# Tuning a minibinder against a phage endolysin

The starting design is an 84-residue helical minibinder against the endolysin of Acyrthosiphon pisum secondary endosymbiont phage 1.

Target sequence: MHISEKGLVLIKRYEGLRLKAYQCRAGRWTLGYGHTHNLNIGDVITQEQAEAFLREDIAQVTALLNTQIKVPLTQNQYDAICSLVFNIGMTAFTTSTLLKKLNVGDYSGASAEFMKWSKAKVNGKRTPLPGLIKRRQAEKALFESA

Starting design: QLKLNFTVKNPDDYKKLKKSYMDIVMQLPDDKLARIFERMEEKLGEEEFDKRFDKHYEGKNAKDVLEYMKDFQEALDEVEEEDQ

Predicted complex (target, then binder):
């Protein structure tokens, strides 16, 4: 499967666009649409480069989903999972209870797992973040929609 | 002023309570929601706040949902009073 335009819009909405490298709340250097790999402090990119990074990062996520998920997905379910994995990371997803529940056909149980990814480390403490809570709810709602 | 709906007719209505809570959360500005969480943590302590937060999202009964929603409403009211 491939991500749809709806899934791309969702990722862009919650990642936001930054053309100049900046440090996120978790302390990670970020550029473009949530791109964190191979960055230098002070890097500046164009819109076109940000889109290229996004396509590369999504291609890695979709390749992972297509090998790890053993059950049928709707396009909305696929897009929701793409957005989640793009944000939480591929390693976290492959070891997740969400994937385990999904692969035994427990779609309802998998849907409930989205909200468990609403905390991040802030000053050494795992803290519920408003932005993550809202993003997970939006992703969950998409996953549950027809 | 946002208010949570605490009405529960059946023990299994915790899903409706969770929805009411999420509707309010989605309406609040992120900075105000963060202040509410900070206020709840101040009142409960870090360990108790984390426990109640997790029980709310994972809870399957009205008691756990209502306990957290009451704490949330108190903090919400205090934060909004400070903004007046």
């Amino acid at each position: 499967m491939h991500i749809s335009e709806k899934g791309l819009v969702l990722i862009k909405r919650y990642e936001g666009l930054r053309l100049k490298a900046y440090q996120c709340r978790a302390g990670r250097w970020t550029l473009g649409y949530g791109h964190t790999h191979n960055l230098n402090i002070g890097d500046v990119i164009t819109q076109e480069q940000a889109e290229a990074f996004l396509r590369e990062d999504i291609a890695q996520v979709t390749a992972l989903l297509n090998t790890q998920i053993k059950v049928p997905l709707t396009q909305n379910q696929y897009d929701a999972i793409c957005s989640l994995v793009f944000n939480i990371g591929m390693t976290a997803f492959t070891t997740s209870t969400l994937l385990k529940k999904l692969n035994v056909g427990d779609y309802s149980g998998a849907s409930a797992e989205f909200m468990k990814w609403s905390k991040a480390k802030v000053n050494g403490k795992r803290t519920p973040l408003p932005g993550l809570i809202k993003r997970r709810q939006a992703e969950k709602a998409l996953f549950e929609s027809a | 002023q946002l208010k949570l709906n605490f009405t529960v007719k059946n023990p299994d209505d915790y899903k409706k309570l969770k929805k009411s809570y999420m509707d309010i959360v989605m309406q609040l500005p992120d900075d105000k929601l963060a202040r509410i969480f900070e206020r709840m943590e101040e009142k409960l302590g870090e360990e108790e706040f984390d426990k109640r937060f997790d029980k709310h999202y994972e809870g399957k009964n009205a008691k756990d949902v209502l306990e957290y929603m009451k704490d949330f409403q108190e903090a919400l009211d205090e934060v909004e009073e400070e903004d007046q």

In the binder's first helix, M22 and M26 rest against target Q137, and the following loop hydrogen-bonds to target K134 through the L28 backbone. The second helix covers target P130 and I133, while aromatic residues of the third meet target M115, K119, P128 and I133. Binder D30, E41 and D54 form salt bridges with target K134, K125 and K119, respectively.

All structures and outcomes here are computed, and none has been confirmed by experiment. Each mutant is made from and compared with the baseline, the best design so far.

## M26F, D30K, L33V and F53M

M26 contacts target K134 and Q137, D30 pairs with that lysine, L33 meets target P130, and F53 lies against target K119, P128 and I133. Where does this mutant land relative to the baseline?

Result: Far below it in the prediction. No reliable binding arrangement emerges. Placing a lysine beside target K134 may cause repulsion, but the four changes cannot be judged separately.

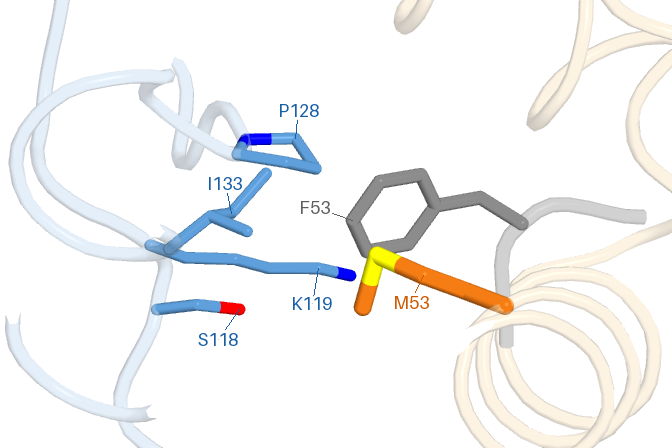
F53M near target S118, K119, P128 and I133, with the old side chain gray, the new one orange and target residues blue. Here and below, any dashes link polar atoms that lie close in one sampled model; the text counts only contacts that most of the models share.

## P29D and E58I

Loop residues P29 and E58 only graze target K134 and K116, respectively. Is this mutant predicted to bind more strongly?

Result: No, it is predicted to bind far more weakly. D29 still grazes target K134, and I58 brushes target A112. Y57 gains target K116, but A34 loses target P130 and F49 loses target P128. Altered loops may shift how the helices sit.

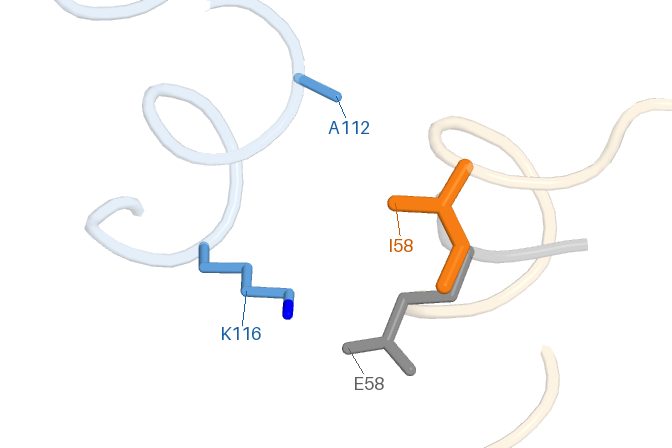
E58I with target A112 and K116.

## D30I

In the second helix, D30 touches target P130 and forms a salt bridge with target K134. Is the predicted effect of D30I on affinity enhancing, neutral or detrimental?

Result: Neutral. The binder sits differently, with I30 against target P128. The new arrangement may compensate for the missing salt bridge.

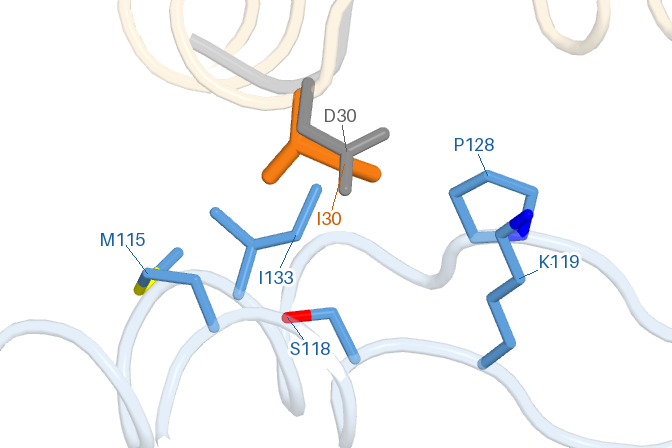
D30I with target M115, S118, K119, P128 and I133, the old binder overlaid on the new pose.

## F49L

F49, in the third helix, leans on target P128. Could leucine here boost binding?

Result: No, predicted binding stays about level. L49 keeps the proline contact, suggesting that it needs no aromatic ring. E46 gains a hydrogen bond to the backbone of target R126, without evident benefit.

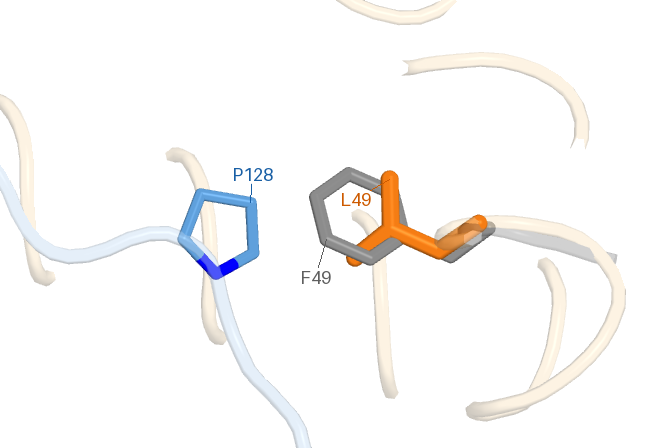
F49L with target P128, the old binder overlaid on the new pose.

## F49D

The same phenylalanine, beside target P128, now becomes a small acid. Can this mutant out-bind the baseline?

Result: No, the prediction is roughly a tie. D49 makes no lasting target contact, while F53 gains target S118. Binder E58 and K60 come near like charges, target E113 and K101. Position 49 apparently contributes little.

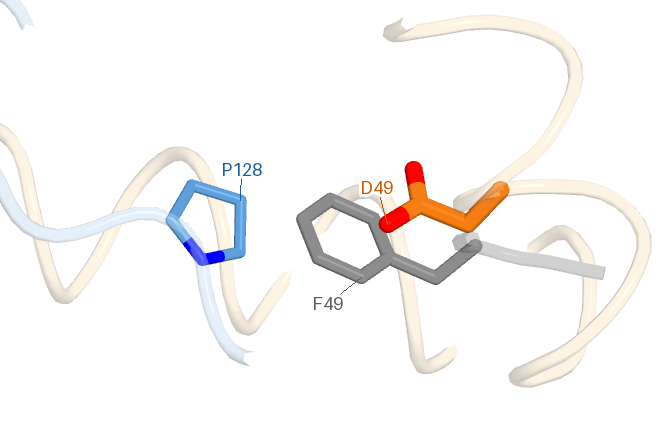
F49D with target P128.

## R39K and A62S

Neither R39 in the second helix nor A62 in the fourth consistently touches the target. True or false: these changes raise predicted affinity?

Result: False; it stays about level. Both positions remain off the interface. Elsewhere, Y57 reaches target K140 and K60 hydrogen-bonds to target S108, but F53 loses target P128 and E58 nears the like-charged target E113. These shifts may cancel out.

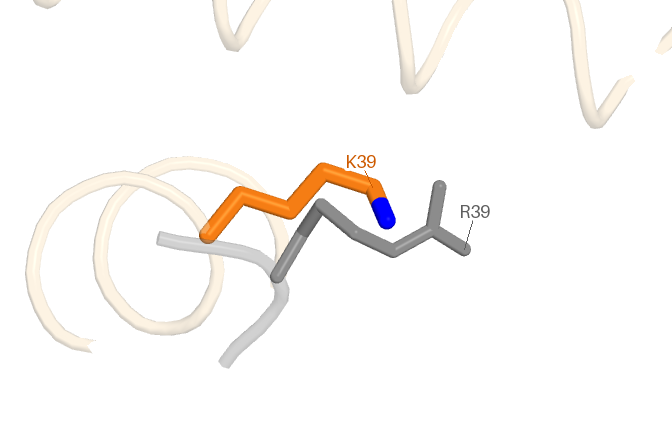
R39K, with no target residue close enough to draw.

## M26E and E58Q

M26 lies along target K134 and Q137, while E58 just reaches target K116. Where does this mutant fall against the baseline?

Result: Below it, as computed. E26 hardly touches either former partner, although Q58 settles against target K116, V25 against target K134 and Y57 against target I133. Lost methionine packing is a plausible cause, even with a lysine nearby to attract the acid, but neither change is isolated.

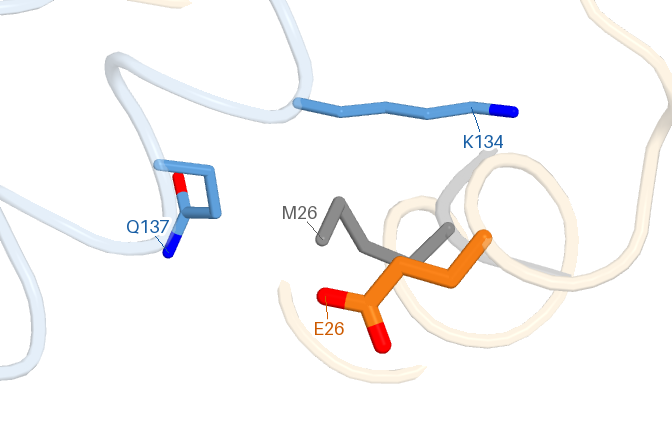
M26E with target K134 and Q137.

## M22F, M26F, F37L and D54T

Both methionines meet target Q137, F37 touches target I133, and D54 pairs with target K119. Is stronger binding predicted?

Result: No, far weaker binding is predicted, and the binder has no dependable placement. Two rigid rings may crowd the first helix's contact face, and threonine cannot keep the salt bridge, but the responsible change is unknown.

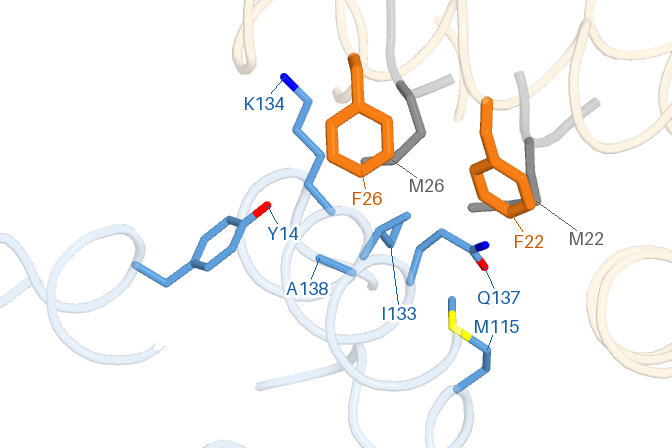
M26F and M22F with target Y14, M115, I133, K134, Q137 and A138.

## D30S and Y57F

D30 engages target P130 and K134, and Y57, in the third helix, rests on target M115. Is the expected effect on affinity enhancing, neutral or detrimental?

Result: Strongly detrimental. The modelled complex is too uncertain to yield contacts. Serine cannot form the salt bridge, but D30I loses it without penalty, so that alone is an incomplete explanation.

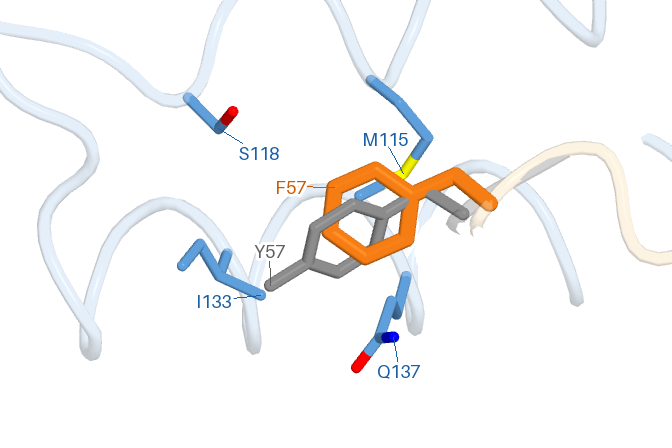
Y57F with target M115, S118, I133 and Q137, the old binder overlaid on the new pose.

## M26Y

M26 lays a flexible, nonpolar chain against target K134 and Q137. Could tyrosine strengthen binding?

Result: No, binding is expected to stay about the same. Y26 keeps both contacts and hydrogen-bonds to the backbone of target K134 and A138. V25 and Y57 gain contacts, while F49 loses target P128. The site seems to accept a larger residue that preserves packing.

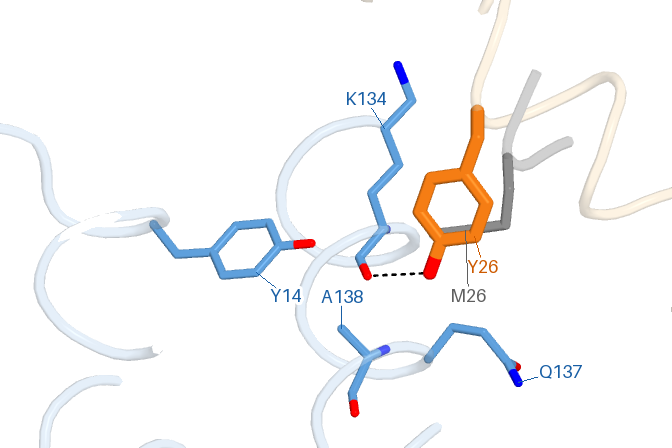
M26Y with target Y14, K134, Q137 and A138.

## V25E, L33Y, F53E and Y57S

V25 skims target I133 and K134, L33 meets target P130, F53 spans target K119, P128 and I133, and Y57 covers target M115. Can this mutant bind better than the baseline?

Result: No, it is predicted to fall far short, with no trustworthy placement. Replacing two interface rings with polar side chains probably removes useful hydrophobic surface, though the other changes may contribute.

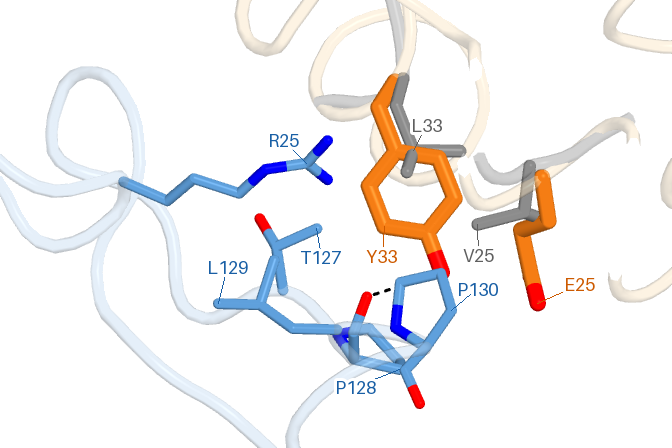
L33Y and V25E with target R25, T127, P128, L129 and P130, the old binder overlaid on the new pose.

## M22L and F49Y

M22 touches target Q137, and F49 touches target P128. True or false: this pair boosts predicted affinity?

Result: False; it drops sharply. No convincing complex forms, so contacts cannot explain why such conservative changes cost so much. Position 49 tolerates leucine and aspartate, which casts some suspicion on M22L without isolating it.

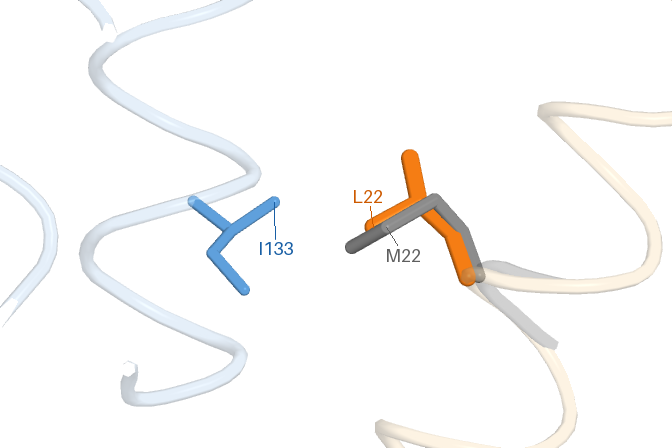
M22L with target I133, the old binder overlaid on the new pose.

## M26D, E38D, R52Y and F53Q

M26 contacts target K134 and Q137, and F53 contacts target K119, P128 and I133. E38 and R52 have no regular target partner. Where does this mutant stand relative to the baseline?

Result: Far below it in the prediction, with its position on the target unresolved. Losing nonpolar packing at 26 and 53 is a likely contributor. The starting design remains the baseline.

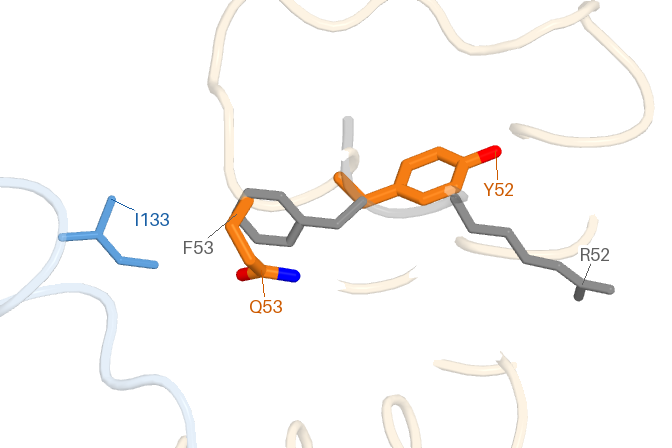
F53Q and R52Y with target I133, the old binder overlaid on the new pose.

## D12N and Y57F

D12, in the first helix, lies off the interface, while Y57 rests on target M115. Is this mutant predicted to bind more tightly?

Result: Yes, and both changes enter the baseline. N12 stays out of contact, and F57 keeps target M115. Dropping the hydroxyl may suit that nonpolar neighbor, or removing the charge at 12 may help indirectly. Y57F fares very poorly alongside D30S, so context appears to matter.

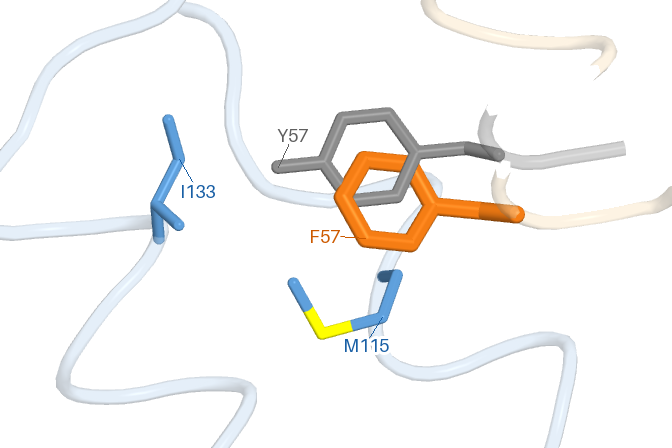
Y57F with target M115 and I133.

## A34D, F37L, K60E and M69L

In the baseline's second helix, A34 touches target P130, and F37 meets target P128 and I133. Loop residue K60 and fourth-helix M69 make no sustained target contact. Is the modelled effect on affinity enhancing, neutral or detrimental?

Result: Slightly enhancing, and all four changes are kept. D34 retains target P130 and adds a salt bridge to target R25, while F53 gains target S118. L37 only brushes its partners, and E58 loses its contact and salt bridge with target K116. The gains may narrowly outweigh the losses.

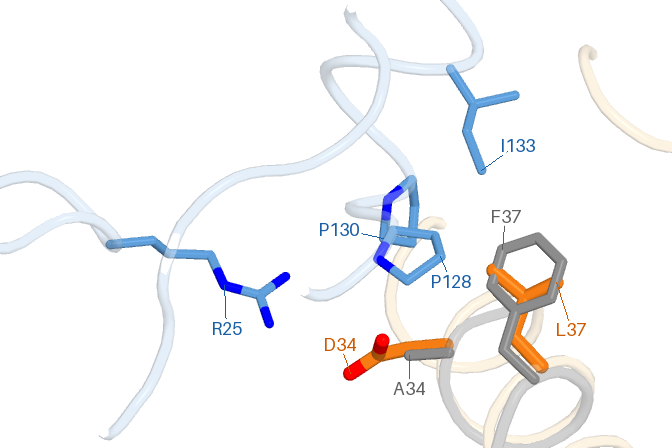
A34D and F37L with target R25, P128, P130 and I133.

## M22I

M22, in the first helix, sits against target Q137. Could isoleucine boost binding?

Result: Yes, predicted binding improves, and the change is kept. I22 touches the same glutamine, so the contacts do not explain the gain. A branched, less flexible side chain may fit more snugly.

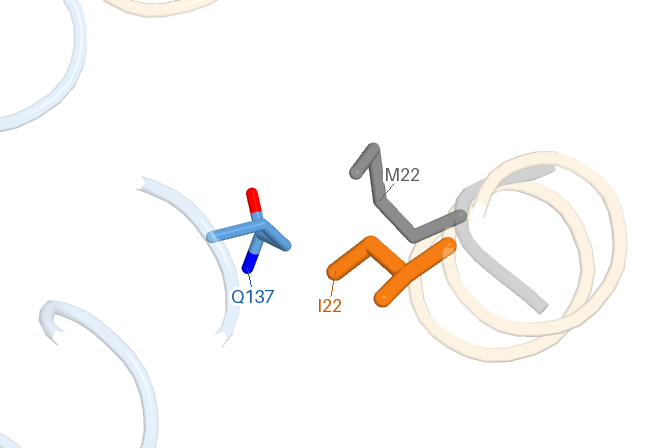
M22I with target Q137.

## The resulting design

The best design carries D12N, M22I, A34D, F37L, Y57F, K60E and M69L. It ranks far above the start, and its interface is confidently predicted.

Final sequence: QLKLNFTVKNPNDYKKLKKSYIDIVMQLPDDKLDRILERMEEKLGEEEFDKRFDKHFEGENAKDVLEYLKDFQEALDEVEEEDQ

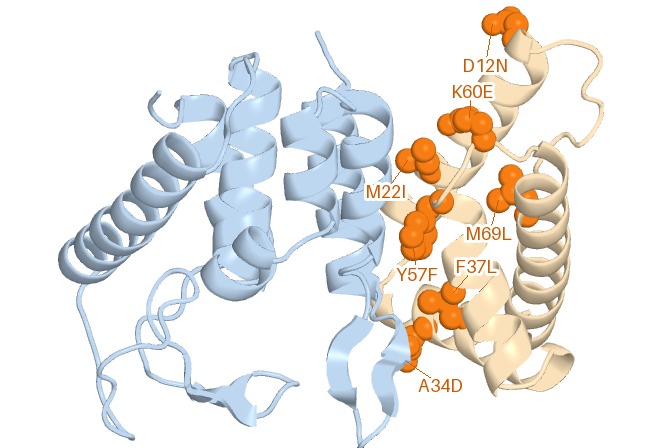
The final complex, with the target pale blue, the binder pale orange and side chains that differ from the start as orange spheres.

## What does this target want from a binder?

The predictions favor nonpolar side chains across the contact face: I22 on target Q137, M26 along target K134 and Q137, L33 on target P130, F53 across target S118, K119, P128 and I133, and F57 on target M115 and K116. Only isoleucine at 22 shows a gain in isolation. Tyrosine is tolerated at 26, as are leucine and aspartate at 49.

Around this face, the favored design sets acids against target lysines: D30 with target K134, E41 and E46 with target K125, and D50 and D54 with target K119. The L28 backbone also holds target K134. The bridge from D34 to target R25 is absent from the final model, so it seems less dependable.

The predictions argue against acids at 26, against giving up the ring at 53, and against pairings such as P29D with E58I or M22L with F49Y. Each of these warnings comes from combined changes, so none establishes the effect of a single residue.